Mutations in a minibinder designed against a Paenibacillus nuclease domain

The target was the Phage-Barnase-EndoU-ColicinE5/D-RelE like nuclease 4 domain-containing protein from Paenibacillus.

Target sequence: MGLLTVEQLLTLNKIPKSSELTLKIITDFYLQHLSDRQFRMEIASPLKEIRIRFERGNLAHLLGIHHILGNHGGGYNGFIQLNNENITFESLKAANNRTFKDDELRMLCFPFLYQMMQKPQLQLAKSNDPTQASFVFRHPLSQKFCEFRIRKINKDPESRFYSPLSFRVGRSEPFTQVKVRNVETLDLNDSY

Starting minibinder sequence: MDDDEDWHVDYHYFEPDANGKVDMTNEDSLRYIMIDEHGVRHVVREADMTPAQRRALEIYNRY

Predicted starting complex, target first:
Amino acid sequence: MGLLTVEQLLTLNKIPKSSELTLKIITDFYLQHLSDRQFRMEIASPLKEIRIRFERGNLAHLLGIHHILGNHGGGYNGFIQLNNENITFESLKAANNRTFKDDELRMLCFPFLYQMMQKPQLQLAKSNDPTQASFVFRHPLSQKFCEFRIRKINKDPESRFYSPLSFRVGRSEPFTQVKVRNVETLDLNDSY
Amino acid sequence: MDDDEDWHVDYHYFEPDANGKVDMTNEDSLRYIMIDEHGVRHVVREADMTPAQRRALEIYNRY
């Protein structure tokens, strides 16, 4: 009965069991492999590239903590509480078990986001996307998909930076595919 | 009049008091880092939000 290691989360091939994972392990994974970095992707269309920036303050939102704890568990202070283990699966269940159950799957699937950045399956967001996303990353799981939505930070056509908008697990409909030719990890503030 | 500026929320935090202490039950300390269409970051209180900023906050809170 062992917890998964951060290294094992990088190559998952199935949804982890809740007994194999903690929010602290997910936080360590985020810090070690996603946070404080940008992922540069060369796009095989008239567009040239996109760069997705991950910040520490994004984590709690992407896990859905704000749905369960509201502002107290979201944002940068939510990240701090995840990192010092003041927010745990047990504390979330105690606070609001029903909403926790609604968001549990995306917490368990969150580690797939690393693979989604390394071998992206990218598509345009629909023009009527309710989140106003620019792009959607999709990752197939057994009978569902992980979806990661990003939004352009600056509307200037020369800008190529995007921020995380949402992560969810569920049904997913294909839309206009965007071929990605190369992926590169860069420091968060690399403007090159 | 149609100032439907394109905003989004990056994240939020609770501003520390004069002693450097954070009280997350103090709603008056809540601050949102909001990004405008030019990529400029603004520190915004919910009470001071424009309608466009409130729509961005609703998206942020929902998803």

No binding measurements entered this account, and every structure and outcome in it was predicted by computation.

1. The first round changed D to G at position 36, in the binder's second strand, where the aspartate only grazed target I153. In the G36 variant, the predicted bond with the target was far stronger than in the starting design, and it became the parent, the design on which further mutations were made. The glycine itself merely brushed target I153 and N154. However, the neighbouring binder E37 gained a salt bridge with target K155, and binder Y11 gained a hydrogen bond and close contact with target E55, while binder M24 lost target Q81. The benefit was probably indirect, with the flexibility of glycine letting the adjoining loop settle against the target.

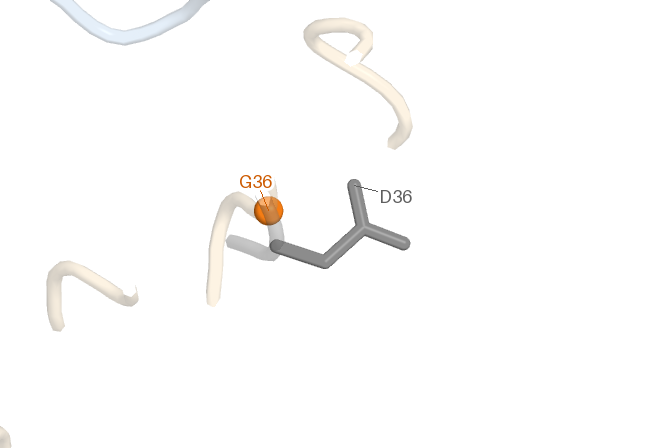
The D to G mutation at position 36, with no target residue near enough to be drawn; close-ups show the old side chain in gray, the new one in orange and target residues in blue. Each close-up shows one of several predicted models, with close polar atoms joined by dashes; the discussion ignores those that don't recur across predictions.

2. The next mutation was H to N at position 12, in the first strand. The histidine lay against target N71, G74 and G75 and hydrogen-bonded to the backbone of N71 and G74, while its own backbone paired with that of target Y76. The variant looked like a worse binder than the parent in the predictions and was dropped. Asparagine kept only the backbone pairing, and binder M24 came away from target H72, although it regained Q81 and binder E27 formed a hydrogen bond to H72. Glycines leave a backbone exposed, and a flat, polar ring probably covered this loop better than a small amide could.

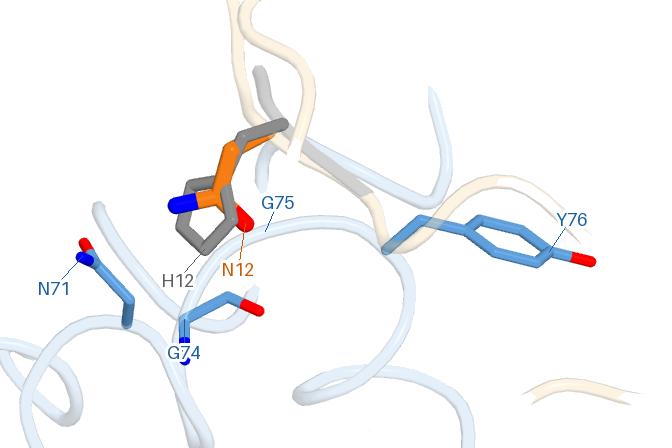
The H to N mutation at position 12, with target N71, G74, G75 and Y76.

3. This round combined D to N at position 10, V to T at position 43 and Q to M at position 53. Binder D10, in the first strand, hydrogen-bonded to target N58 but sat near the like charge of target E55. V43 in the third strand and Q53 in the helix had no lasting contact with the target. So mutated, the binder was predicted to bind more strongly, and all three changes passed into the new parent. N10 kept the bonds to N58 and added one to E55, while T43 and M53 stayed off the interface. Binder H8 lost contacts with target R151 and S163, and Y11 lost its hydrogen bond to E55. Replacing charge repulsion with a hydrogen bond was a plausible cause of the gain, though no variant isolated it.

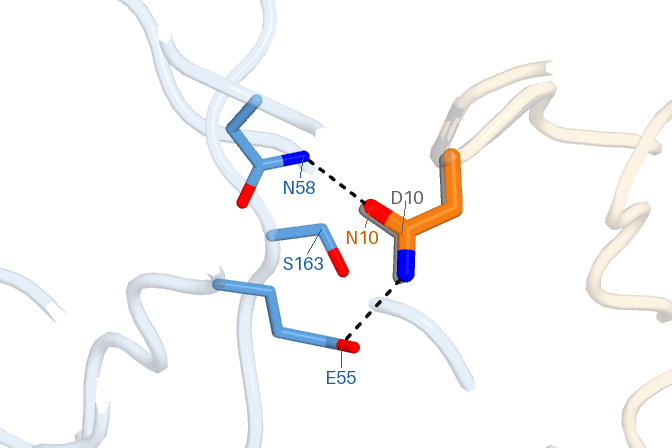
The D to N mutation at position 10, with target E55, N58 and S163.

4. The mutations here were E to W at position 37, I to S at position 59 and Y to R at position 60. Binder E37, in a loop, held target K155 through a salt bridge, a backbone hydrogen bond and close packing. In the helix, I59 rested on target T131 and Q132, and Y60 lay against target H61, with backbone hydrogen bonds to H61 and H66. The computed affinity came out far behind that of the parent, which was retained. W37 and R60 still touched K155 and H61, respectively, but without the polar bonds, and S59 traded its packing for a hydrogen bond to the backbone of target P130. Lost charge pairing and poorer packing could both have contributed.

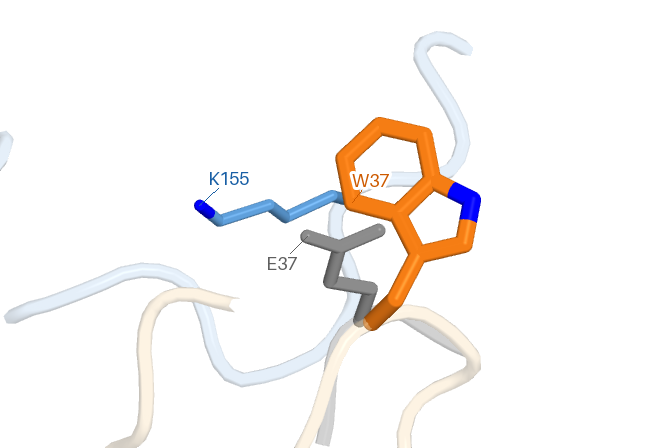
The E to W mutation at position 37, with target K155.

5. This round made N to L at position 10, Y to L at position 11 and E to K at position 27. Binder N10 hydrogen-bonded to target E55 and N58, its strand neighbour Y11 covered target E55, G57 and Y76, and the loop residue E27 had no stable partner. The variant was expected to grip the target more loosely than the parent and was set aside. L10 kept only its backbone bond to N58, L11 touched only G57, and K27 stayed free. Binder H8 also left target S163, and binder H38 lost its bond to target N154. Leucine has neither an amide's polar groups nor a ring's breadth, so either substitution in the strand may have been costly.

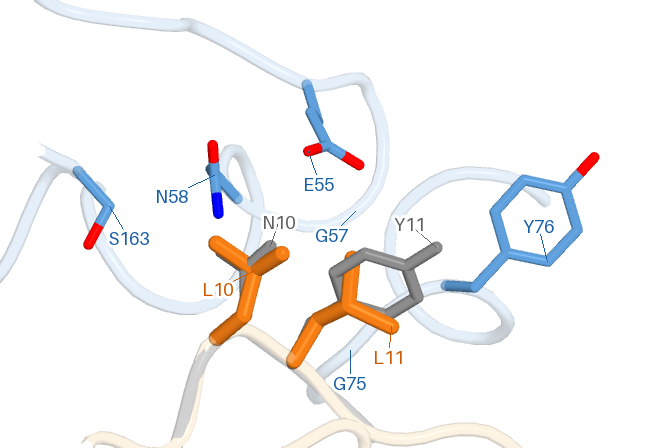
The Y to L mutation at position 11 and N to L at position 10, with target E55, G57, N58, G75, Y76 and S163.

6. Next came H to Q at position 8, H to W at position 12 and Y to S at position 60. In the parent, binder H8 in the first strand rested on target S163 and L165, H12 covered the target's N71 to Y76 loop, and Y60 lay against target H61. The predicted bond with the target was far weaker than in the parent, and the variant was discarded. The complex could not be modelled reliably, so no new contacts could be assigned. Three interface rings had been altered at once, and the damage could not be traced to any one of them.

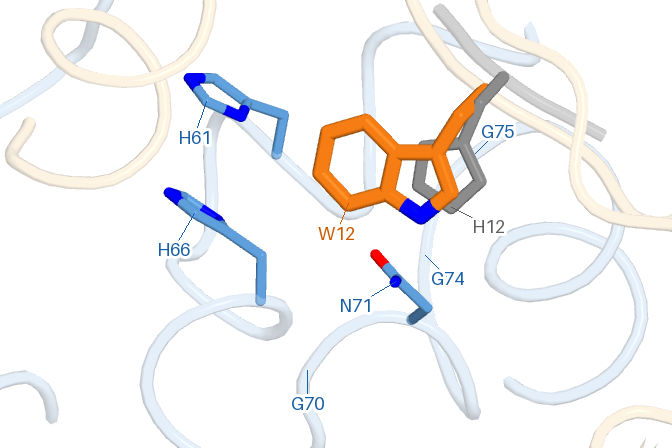
The H to W mutation at position 12, with target H61, H66, G70, N71, G74 and G75.

7. This round changed N to A at position 10, G to A at position 36 and Y to K at position 63. Binder N10 bridged target E55 and N58, and G36 skimmed target I153. The terminal Y63 nestled against target P130 and T131, with a backbone hydrogen bond to target R106. In the predictions the variant looked like a much worse binder than the parent, and it went no further. Here too, its placement on the target was too uncertain to interpret. The loss of the amide, of glycine's flexibility or of the terminal ring might each have mattered.

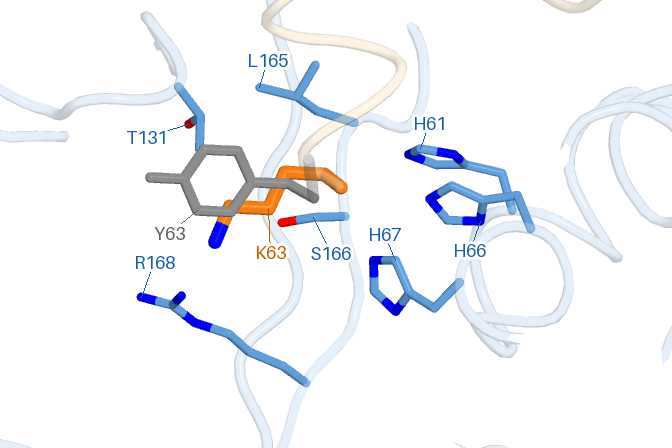
The Y to K mutation at position 63, with target H61, H66, H67, T131, L165, S166 and R168.

8. The single mutation was N to D at position 61, in the helix, where the asparagine lightly brushed target H66, H67 and N71. With this change the binder was predicted to bind about as strongly, and the parent was kept. Aspartate made the same glancing contacts, which suggested that the position was too peripheral for the added charge to count.

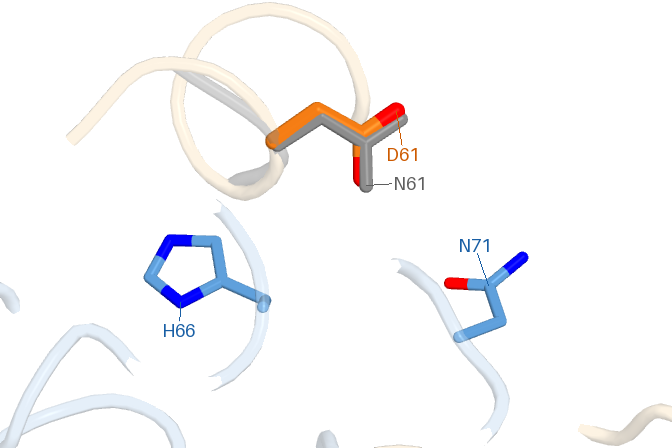
The N to D mutation at position 61, with target H66 and N71.

9. This round changed F to M at position 14, in the first strand. The phenylalanine lay against target N71, H72 and N77, and its backbone hydrogen-bonded to N77. The variant's computed affinity fell far behind the parent's, and it was rejected. Methionine still reached H72 and N77 but lost N71 and the backbone bond, while binder H8 shifted toward target R151. Hydrophobicity alone appeared insufficient, perhaps because a flexible chain could not seat the strand as a rigid ring did.

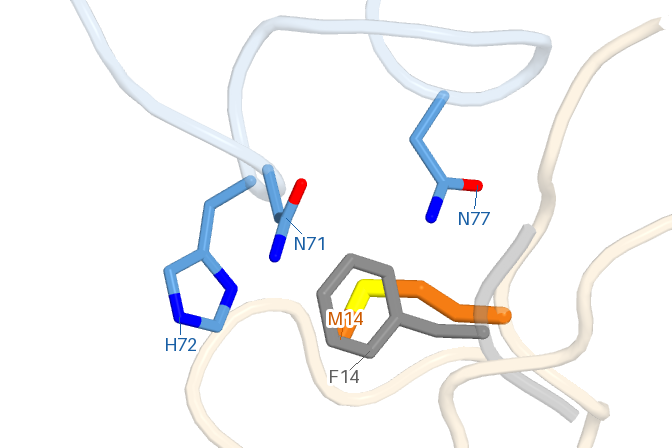
The F to M mutation at position 14, with target N71, H72 and N77.

10. The mutations were N to L at position 10, E to Y at position 27 and Y to T at position 32. Binder N10 bonded to target E55 and N58, E27 had no regular contact, and Y32 in the second strand just reached target N71. The variant was expected to hold the target much more loosely than the parent and was not pursued. The binder shifted on the target, and none of the new residues made a lasting contact. Binder H8, H12 and F14 also lost interactions with target S163, N71 and H72, respectively. Leucine at position 10 had now featured in two predicted declines, which hinted at a need for the amide, but it was never tested alone.

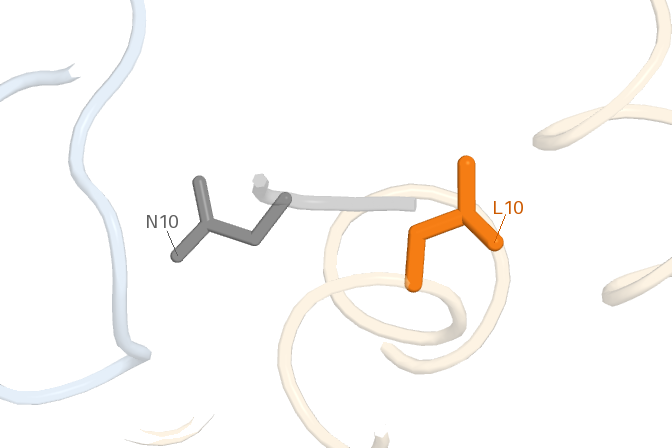
The N to L mutation at position 10, with the old binder laid onto the new pose and no target residue near enough to be drawn.

11. This round changed R to Y at position 62, at the end of the helix, where the arginine's backbone hydrogen-bonded to target H67. The predicted bond with the target was about as strong as in the parent, which remained in place. Tyrosine kept the same hydrogen bond, so this position probably contributed mainly through its backbone.

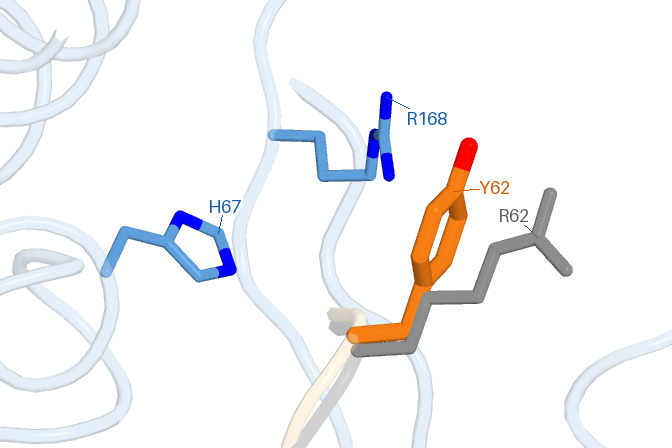
The R to Y mutation at position 62, with target H67 and R168.

12. The next mutation was I to H at position 59, where the helix rested its isoleucine on target T131 and Q132. The modelled variant looked like a poorer binder than the parent and was dropped. Histidine retained T131 and hydrogen-bonded to the backbone of target P130, but lost Q132, and binder H8 again moved toward target R151. As with serine in round 4, a new hydrogen bond had come at the expense of packing, suggesting that a branched nonpolar side chain suited this spot better.

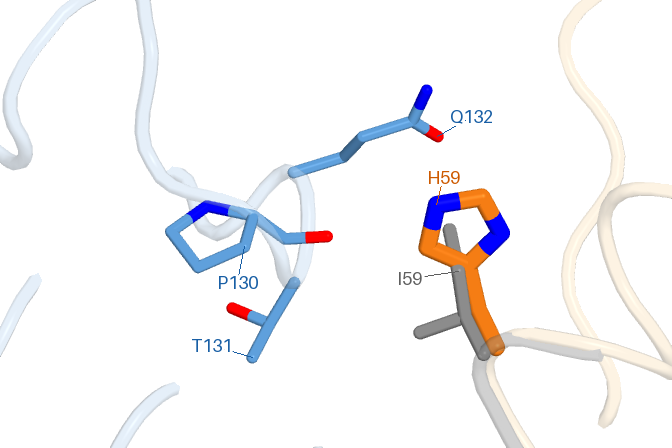
The I to H mutation at position 59, with target P130, T131 and Q132.

13. This round changed F to L at position 14, replacing the ring that spanned target N71, H72 and N77. The binder was then predicted to bind less strongly, and the parent was retained. Leucine kept its contact and backbone bond with N77 but reached neither N71 nor H72, and binder M24 also let go of H72. New hydrogen bonds from binder H8, H12 and Y32 apparently did not compensate. Leucine seemed too short to cover the site, and its preserved backbone bond may explain why it fared less badly than methionine.

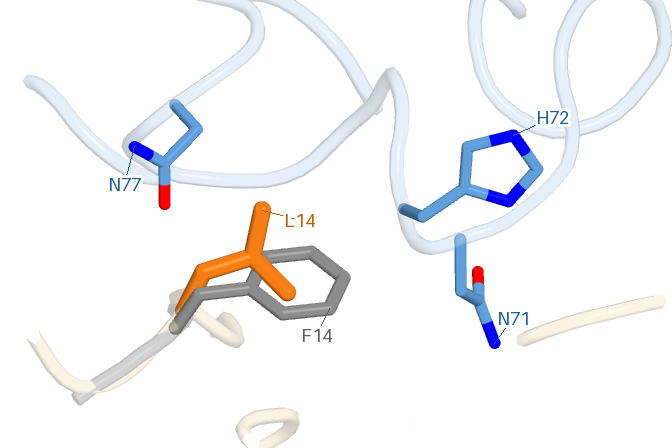
The F to L mutation at position 14, with target N71, H72 and N77.

14. The mutation F to G at position 14 removed the side chain that lay on target N71, H72 and N77. The computed affinity came out far behind the parent's, and the variant was discarded. Glycine retained only the backbone bond to N77. Binder M24 lost its hydrogen bond to target H72, and binder H8 slid from target L165 toward R151. The backbone bond thus seemed insufficient without side-chain packing, and glycine may also have loosened the strand.

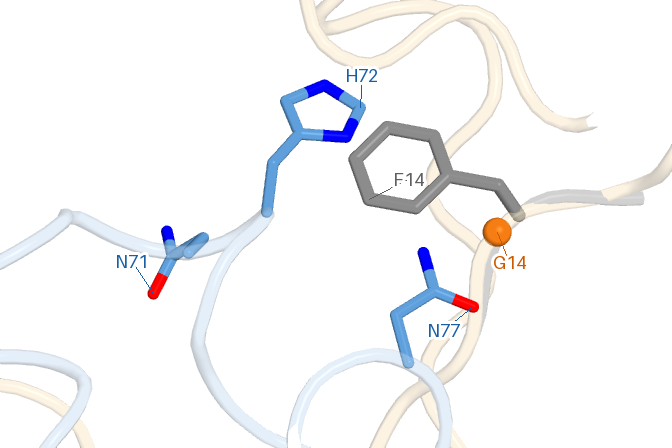
The F to G mutation at position 14, with target N71, H72 and N77.

15. This round changed H to D at position 38, a loop residue whose backbone hydrogen-bonded to target N154. The variant was expected to grip the target more tightly than the parent, and it became the new parent. Aspartate lost that hydrogen bond and only skimmed N154. Binder D6 and H8 gained contact with target I153, whereas binder I35 lost it. These contacts did not clearly explain the gain. A negative charge may have suited the region around target R151 and K155, but D38 formed no salt bridge.

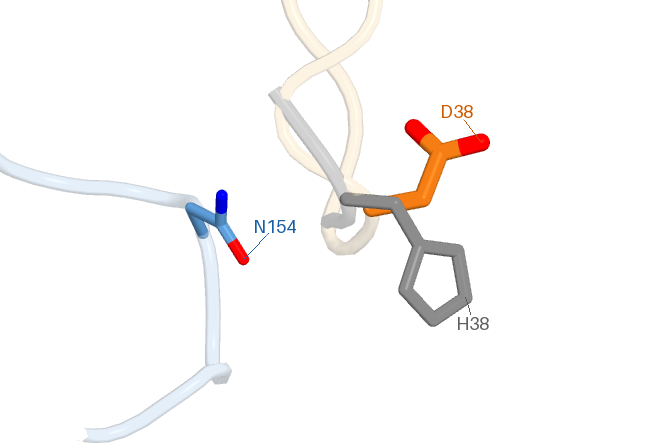
The H to D mutation at position 38, with target N154.

16. This round changed F to Y at position 14, where the ring still lay against target N71, H72 and N77. The predicted bond with the target was about as strong as in the parent, which was kept. Tyrosine reproduced the ring's contacts and the backbone bond to N77. Together with the methionine, leucine and glycine variants, this pointed to the aromatic ring as the important feature, with the hydroxyl merely tolerated.

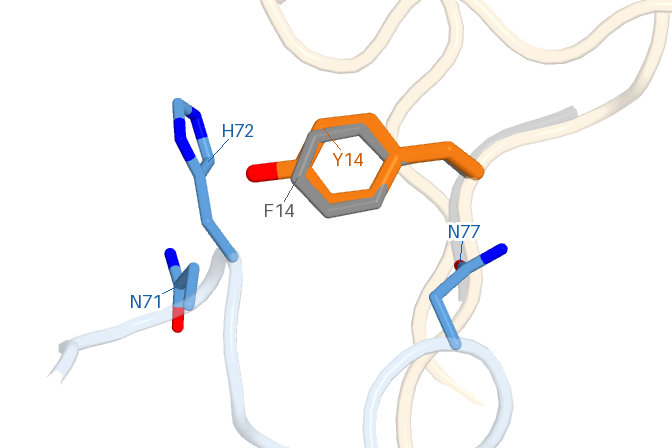
The F to Y mutation at position 14, with target N71, H72 and N77.

The best design overall was that of round 15. It carried D to N at position 10, D to G at position 36, H to D at position 38, V to T at position 43 and Q to M at position 53. Its interface was modelled with confidence, and it was predicted to bind far better than the starting design.

Final sequence: MDDDEDWHVNYHYFEPDANGKVDMTNEDSLRYIMIGEDGVRHTVREADMTPAMRRALEIYNRY

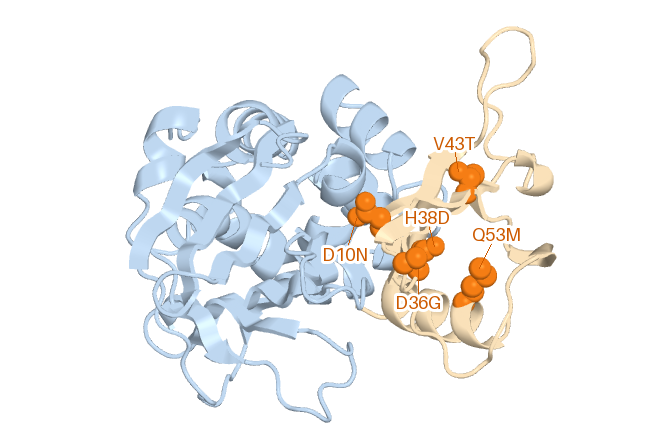
The whole final complex, with the target in pale blue, the binder in pale orange and the side chains that differ from the start as orange spheres.

The predictions favored a binder anchored by its first strand, with an aromatic ring, phenylalanine or tyrosine, at position 14 against target N71, H72 and N77, and histidine at position 12 over the target's glycine-rich loop. With less certainty, since these were only changed in combination, they favored a neutral amide at position 10 beside target E55 and N58, and the rings of binder H8 and Y11. Near target K155, they favored glycine at position 36, aspartate at 38 and probably the salt-bridging glutamate at 37. At the binder's C-terminal end, they favored nonpolar isoleucine at position 59 against target T131 and Q132, and probably tyrosines at 60 and 63, while positions 61 and 62 tolerated the changes tried. The changes they disfavored were a nonaromatic residue at position 14, a small amide at 12, a polar residue at 59 and, more tentatively, an acidic or purely nonpolar side chain at 10.